# A helical minibinder against MraZ

A phenylalanine closes the chain of the transcriptional regulator MraZ from Bacillota, ending a tail rich in aromatic rings and proline. That tail, a nearby helix and several strands and loops formed the site for a 64-residue minibinder. All structures and binding outcomes described here were predicted by computation, and none came from an assay.

Target sequence: MALLLGQYVHNMDPKNRLFIPSSLRDELGQKFVLCTPPNGEKCLFGYAVADWQELAEKVNGQPTGRDLTLRQRFTYLNVDTVTHDSQGRITIKNSFCEYAGLEREVFILGAGRRMEIWDLAAWNRMLEAAKANNEFPAYDFPF

Starting binder sequence: SPFSLEEMLAFLMIQLAFLQAMIKNGEENSPEFKALLKSFISNFGKLQRAAEREARERREGRSQ

In silico complex, binder last:
Amino acid sequence: MALLLGQYVHNMDPKNRLFIPSSLRDELGQKFVLCTPPNGEKCLFGYAVADWQELAEKVNGQPTGRDLTLRQRFTYLNVDTVTHDSQGRITIKNSFCEYAGLEREVFILGAGRRMEIWDLAAWNRMLEAAKANNEFPAYDFPF
Amino acid sequence: SPFSLEEMLAFLMIQLAFLQAMIKNGEENSPEFKALLKSFISNFGKLQRAAEREARERREGRSQ
Repeated sequence: MALLLGQYVHNMDPKNRLFIPSSLRDELGQKFVLCTPPNGEKCLFGYAVADWQELAEKVNGQPTGRDLTLRQRFTYLNVDTVTHDSQGRITIKNSFCEYAGLEREVFILGAGRRMEIWDLAAWNRMLEAAKANNEFPAYDFPF
Repeated sequence: SPFSLEEMLAFLMIQLAFLQAMIKNGEENSPEFKALLKSFISNFGKLQRAAEREARERREGRSQ
């Protein structure tokens, strides 16, 4: 079970390679899963393979029917397995770069069980929008 | 708890990222920063208690 922590900024190179900090690499493993978020956020999620398998098993354990078929397709259509090169970089396929709007500066967040990869400007726009709307993430857990 | 430990931890990490960005921007005296910091501290305590409950329940389950 991975524990992914920290915040990092790195640049994508012209070949869509992104350095993954060693603390995150150690927890994710040499090979790990990238996907687009099921809630439609314009970022990428990264999971250790075992944690991805556990998530996929939860999806498959839902009630059967047409909804299950659609969820299974969504779960697997937007997924890629990536490996680190000798310099600790992964290659992010073009469709994922386009989905998340990754251009040059990339914000990498360890969010516990998952890593999140954001375009830095998009992350900063989200922060500024939260301030402008007085909807800053000051939510308290209800317990 | 209506939230898993993983969901709570993810939310806390996002709150921390916002706090650190605000410090970098010199906004640590703003009312928005103070509200967010208070929320983070409260939620961290809630995560700790939830984690302690889950650990206790696992020990009790193992004793059966």

Each round made replacements in the template, the best binder up to that point. Replaced residues belong to the binder, and the partners they touch belong to the target.

## The binder's opening loop and two helices

Round 1 made Phe3Trp in the opening loop. The starting design had no reliable placement on MraZ, so Phe3 had no assignable partner. If tested, the variant should come out about level with the template. The larger ring left the placement just as uncertain and was not kept.

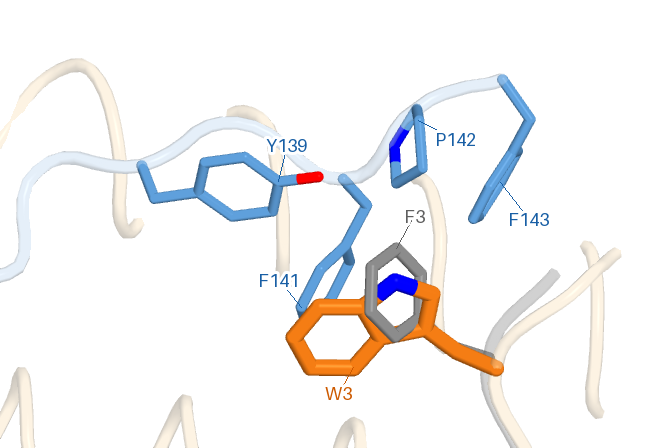
Phe3Trp near target Tyr139, Phe141, Pro142 and Phe143, with the old side chain gray, the new one orange and target residues blue. The close-ups each come from a single predicted structure, whose polar contacts are dashed; the text goes by what most predictions agree on, which may be fewer bonds.

Round 2 made Gln20Tyr + Glu32Leu, one in each helix, again at positions without known partners. The variant's predicted affinity increased, and it became the template. A definite binding arrangement emerged, with Tyr20 against target Gln7 and Leu32 against Lys131 and Asn134. Both offered more nonpolar surface for packing, though their contributions could not be separated.

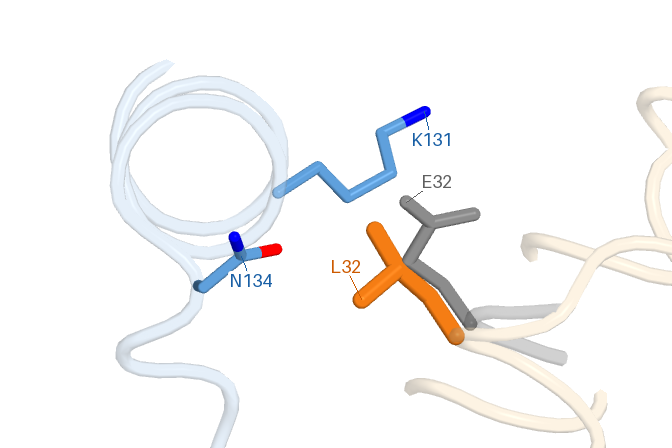
Glu32Leu beside target Lys131 and Asn134.

Round 3 made Ile14Tyr + Leu16Ser in the first helix. Ile14 had grazed target Leu109, Glu116 and Trp123, and Leu16 had brushed Gln7. With the template as the baseline, the pair sharply lowered predicted affinity and was dropped. The binder could no longer be placed reliably. Serine removes nonpolar surface and favors helices less than leucine, a possible cause that this round alone could not establish.

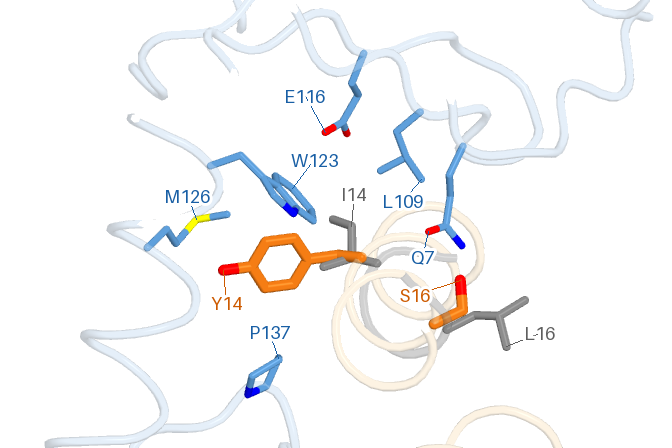
Ile14Tyr + Leu16Ser laid onto the earlier design's pose, with target Gln7, Leu109, Glu116 and Trp123.

## The target's tail and the loop around Gly112

Round 4 made Met22Ile + Ser39Met + Arg53Tyr. Met22 had lightly touched target Lys131, and Arg53 had no lasting partner. Ser39 had packed on Ala138 and hydrogen-bonded to Asp140 and the backbone of Ala138 and Tyr139. If tested, this variant should come out far behind the template, which was retained. No dependable complex formed in the model. Losing the serine hydroxyl was a plausible cause, although the other replacements may have contributed.

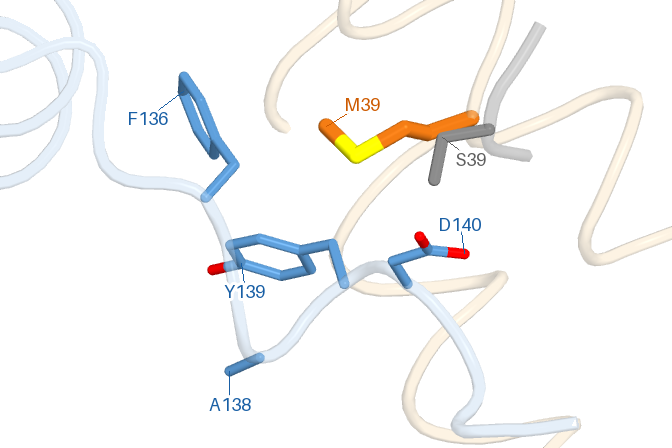
Ser39Met beside target Phe136, Ala138, Tyr139 and Asp140.

Round 5 made Leu9Ile + Met13Ser, where Leu9 had rested on target Gly112 and Met13 on Ala111. The variant's predicted affinity decreased steeply, and it was discarded. Its position on MraZ became uncertain. A branch close to the backbone at position 9, or a hydroxyl at 13, may have fitted poorly against this loop or unsettled the helix.

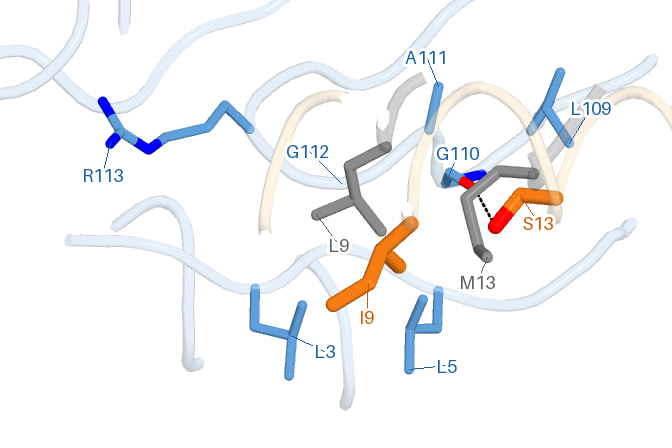
Leu9Ile + Met13Ser near target Leu3, Leu5, Ala111 and Gly112.

Round 6 made Asn43Leu alone. Asn43 had packed on target Asp140 and Phe141 and hydrogen-bonded to the backbone of Tyr139 and Phe141. Against the template, the replacement greatly lowered predicted affinity and was rejected. The defined binding arrangement disappeared. Leucine is close to asparagine in size but cannot form side-chain hydrogen bonds, suggesting that the amide helped hold the tail.

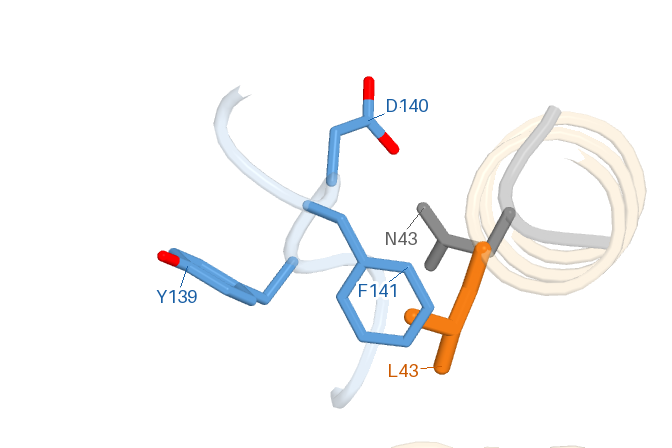
Asn43Leu laid onto the earlier design's pose, with target Tyr139, Asp140 and Phe141.

## The target's helix and neighboring strands

Round 7 made Asn25Tyr + Leu32Gly. Asn25 had only skimmed target Lys131, while Leu32 had packed on Lys131 and Asn134. If tested, the pair should fall far behind the template, so it was set aside. No trustworthy placement remained. Glycine probably removed useful packing and loosened the second helix, but the bulky tyrosine could also have interfered.

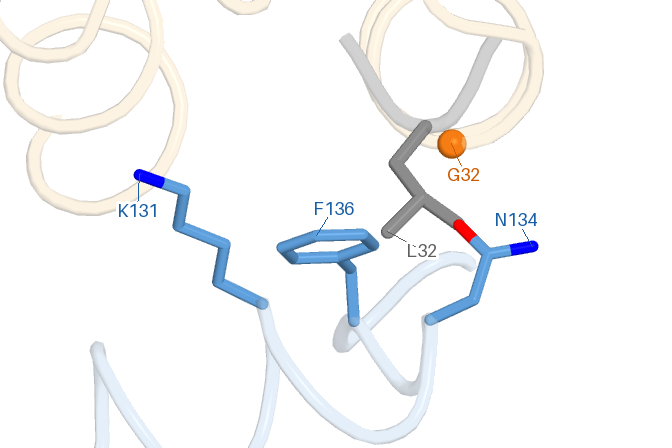
Leu32Gly beside target Lys131, Asn134 and Phe136.

Round 8 made Glu6Asp + Ile14Tyr + Ala21Thr. Glu6 had formed a salt bridge with target Lys58 and packed on Arg113. Ile14 had made glancing contact with Leu109, Glu116 and Trp123, as had Ala21 with Leu127. The variant's predicted affinity increased, making it the new template.

Asp6 now formed its salt bridge with Arg113. Tyr14 hydrogen-bonded to Glu116 and packed on it and Trp123, while Thr21 hydrogen-bonded to Trp123 and packed on it and Leu127. Binder Ala17 traded Gln7 for Phe107, which Tyr20 also reached, and binder Met22 settled on Leu127. The new hydroxyl-bearing side chains appeared to fill loose spots with both packing and hydrogen bonds, though no single replacement could be credited. Tyr14's acceptability here cast suspicion on Leu16Ser in round 3.

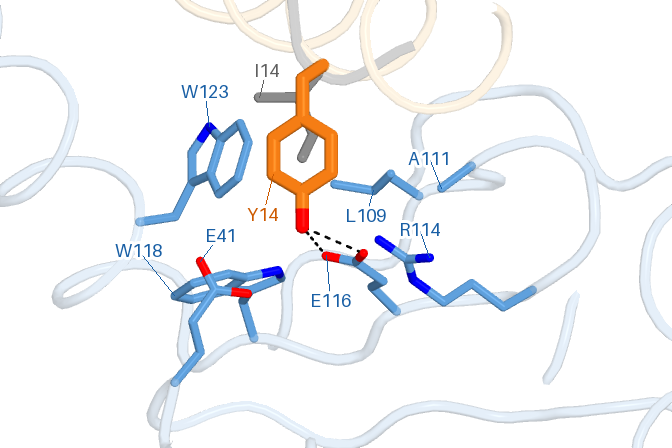
Ile14Tyr among target Leu109, Arg114, Glu116 and Trp123.

## Contacts along the tail and the arginine loop

Round 9 made Ser39Arg, replacing the serine that lay on target Ala138 and hydrogen-bonded to Asp140 and the tail's backbone. With the template as the baseline, predicted affinity dropped sharply, and the serine stayed. The binder lost its defined placement despite the possibility of pairing arginine with Asp140. Together with round 4, this suggested that the spot suited a short hydrogen-bonding group and had little room for a long chain.

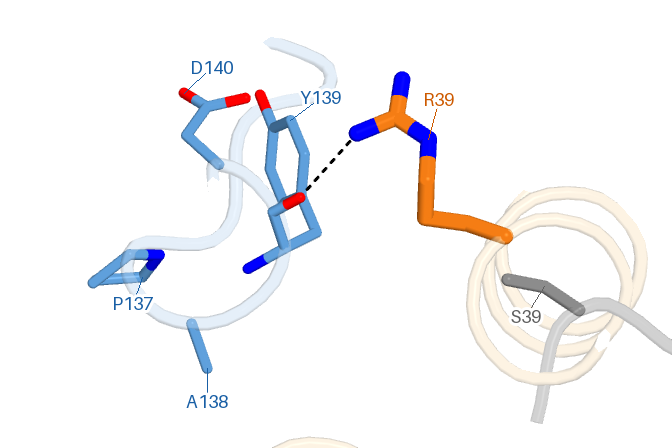
Ser39Arg beside target Pro137, Ala138, Tyr139 and Asp140.

Round 10 made Phe3Met + Met13Ala. Phe3 had lain against target Pro142, and Met13 against Leu5, Gly110 and Ala111. If tested, the variant should come out ahead of the template, which it replaced. Met3 packed on Phe141, and Ala13 kept contact with Ala111. Binder Leu12 also gained Phe141, and binder Phe18 gained Ala130. The trimmed side chains may have let the helix seat more closely. Position 13 evidently needed little bulk, so round 5 more likely reflected serine's polarity, its weaker helix preference or Leu9Ile.

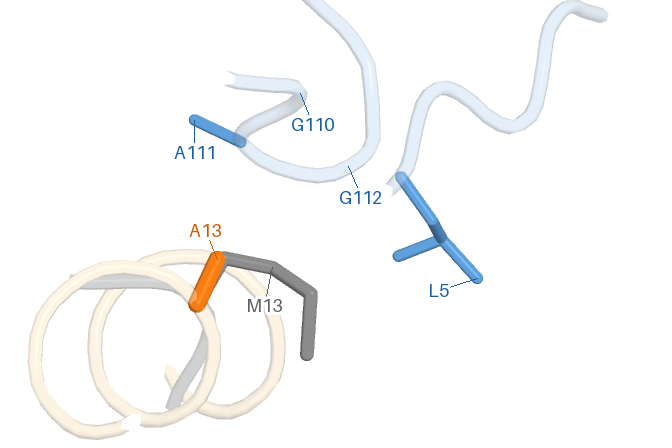
Met13Ala beside target Leu5, Gly110, Ala111 and Gly112.

Round 11 made Asp6Lys + Tyr20Thr. Asp6 had packed and formed a salt bridge with target Arg113, and Tyr20 had covered Gln7 and Phe107. The variant's predicted affinity decreased, and it was not adopted. Lys6 still touched Arg113, but without the salt bridge. Thr20 packed on and hydrogen-bonded to Gln7 but no longer reached Phe107, and binder Ala17 shifted from Phe107 to Leu109. Like charges and lost aromatic packing were both credible explanations.

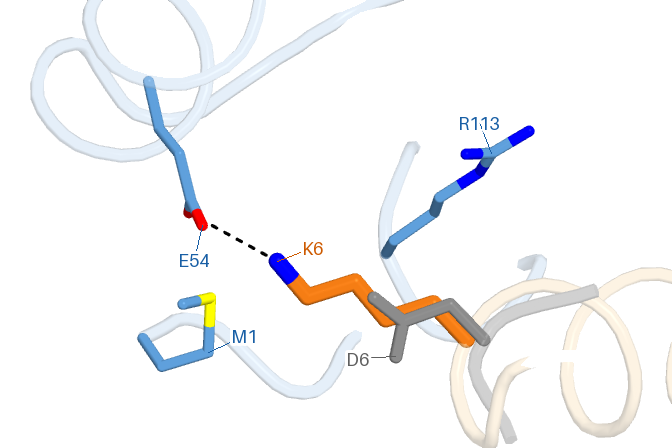
Asp6Lys with target Met1, Glu54 and Arg113.

Round 12 made Ala10Glu, where the alanine had only just reached target Ala111. Relative to the template, the replacement raised predicted affinity and was carried forward. Glu10 formed a salt bridge with Arg114. Because it was the only change, this gave good grounds for inferring that the arginine-bearing loop favored an acidic partner here.

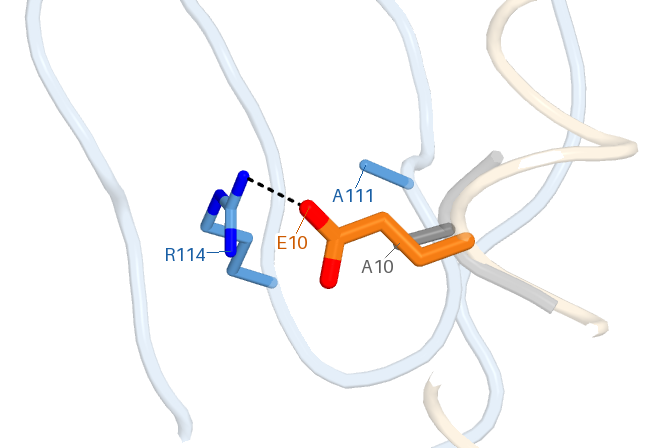
Ala10Glu beside target Ala111 and Arg114.

## The tail-facing side of the second helix

Round 13 made Leu36Ile + Lys46Asp. Leu36 had packed on target Phe136, Pro137 and Ala138. Lys46 had lain along Phe141 and Phe143, hydrogen-bonding to the backbone of both. If tested, the pair should come out far behind the template, and it was abandoned. The model gave no reliable complex. Aspartate lacks lysine's reach and hydrogen-bond donors, and might be repelled by the target's terminal carboxylate. Isoleucine's different branching could also have spoiled the packing.

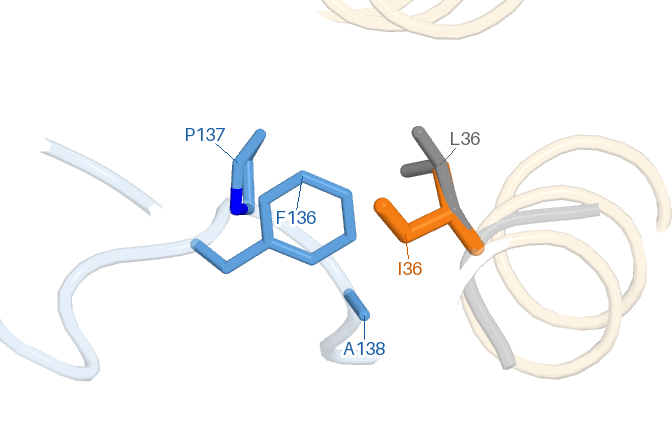
Leu36Ile laid onto the earlier design's pose, with target Phe136, Pro137 and Ala138.

Round 14 made Tyr20Leu + Asn43Asp. Tyr20 had rested on target Gln7 and Phe107, while Asn43 had bonded to the backbone of Tyr139 and Phe141 and packed on Asp140 and Phe141. The variant's predicted affinity decreased greatly, leaving the template unchanged. Its placement was again unresolved. Aspartate, like leucine in round 6, lacks the amide's donor group, and it also brought negative charge beside Asp140. That seemed the likelier cause, although Tyr20Leu was not isolated.

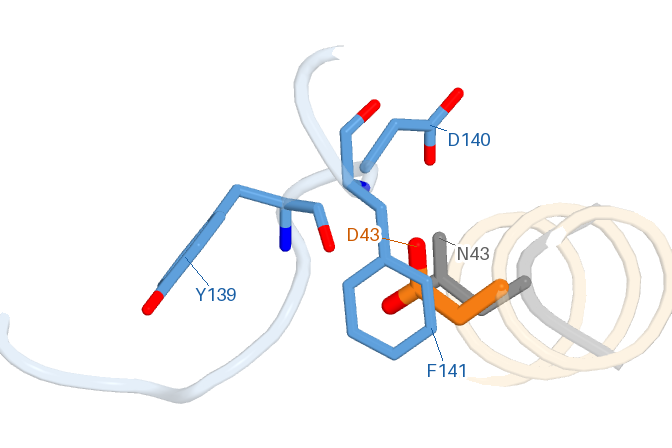
Asn43Asp laid onto the earlier design's pose, with target Tyr139, Asp140 and Phe141.

## The margins of the interface

Round 15 made Gln48Glu at a second-helix position with no lasting target contact. With the template as the baseline, predicted affinity stayed about the same, and the replacement was not kept. Glu48 found no partner either, so its charge probably lay too far away to matter.

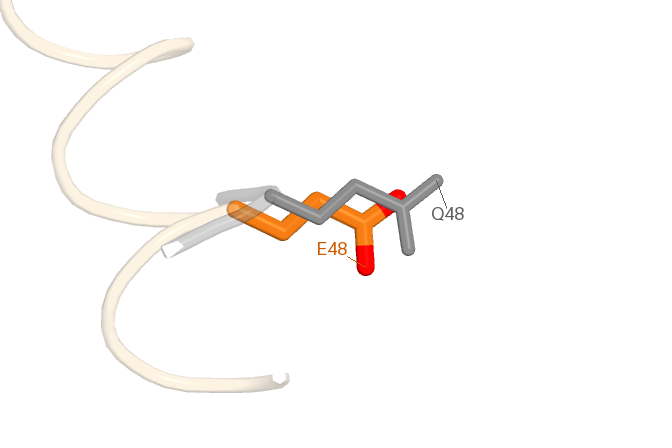
Gln48Glu, with no target residue close enough to be drawn.

Round 16 made Gly45Ala in the same helix, where the glycine had no regular partner. If tested, the variant should come out roughly level with the template, which was retained. Ala45 also stayed clear of MraZ. Alanine generally stabilizes helices relative to glycine, but no binding benefit was evident in the prediction.

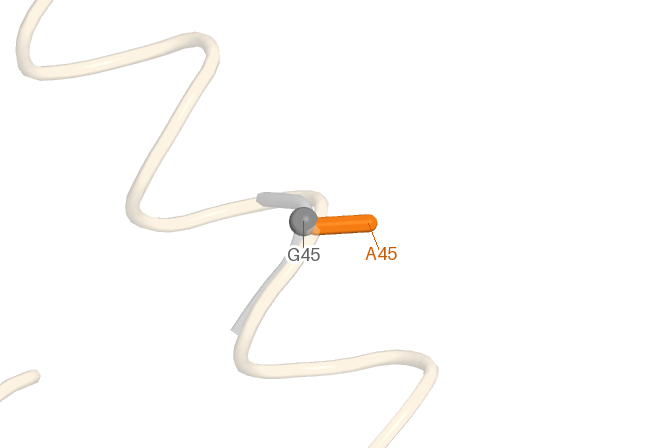
Gly45Ala, with no target residue close enough to be drawn.

Round 17 made Ser4Thr in the opening loop, where the serine had made no persistent contact with MraZ. The variant's predicted affinity increased, and it became the template. Thr4 had no steady partner either, so the contacts did not explain the gain.

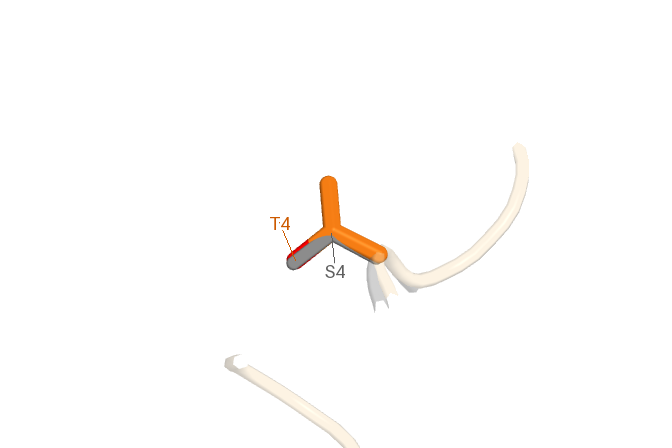
Ser4Thr, with no target residue close enough to be drawn.

## The assembled interface

The round 17 design was the best overall, with a confidently modelled interface and far better predicted binding than the start. It carried Phe3Met + Ser4Thr + Glu6Asp + Ala10Glu + Met13Ala + Ile14Tyr + Gln20Tyr + Ala21Thr + Glu32Leu.

Final binder sequence: SPMTLDEMLEFLAYQLAFLYTMIKNGEENSPLFKALLKSFISNFGKLQRAAEREARERREGRSQ

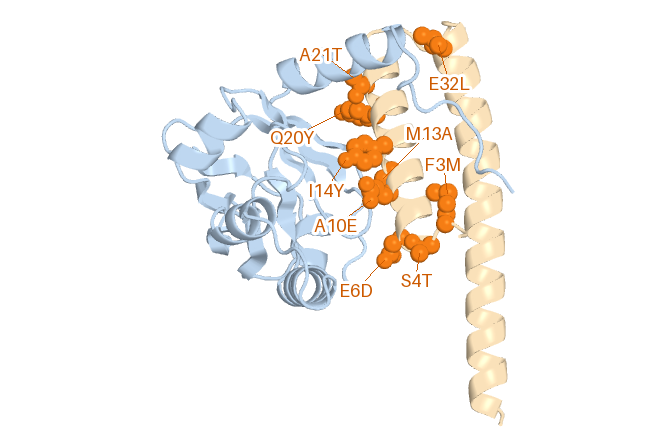
The whole final complex, with the target pale blue, the binder pale orange and side chains that differ from the start as orange spheres.

## What MraZ wants from a binder

The predictions favored precise hydrogen bonding to the target's tail: a small hydroxyl at binder position 39, an amide at 43 and a long, positive donor at 46. Nonpolar side chains surrounded these bonds, with binder Met3, Met8 and Phe11 on target Phe141, and binder Leu32 and Leu36 on Phe136.

Along the first helix, they favored acids at binder positions 6 and 10, facing target Arg113 and Arg114, with Leu9 and a small Ala13 against the same loop. Binder Tyr14 and Thr21 combined packing with hydrogen bonds around target Glu116 and Trp123. Binder Phe18 lay across the target's helix, and Tyr20 covered Gln7 and Phe107. Many of these preferences rested on grouped replacements or modelled contacts alone.

The clearest things to avoid were long side chains at binder position 39 and loss of the amide at 43. The predictions also disfavored, less separably, an acid at 46, a positive charge at 6, serine at 13 or 16, glycine at 32, isoleucine at 9 or 36, and loss of the ring at 20.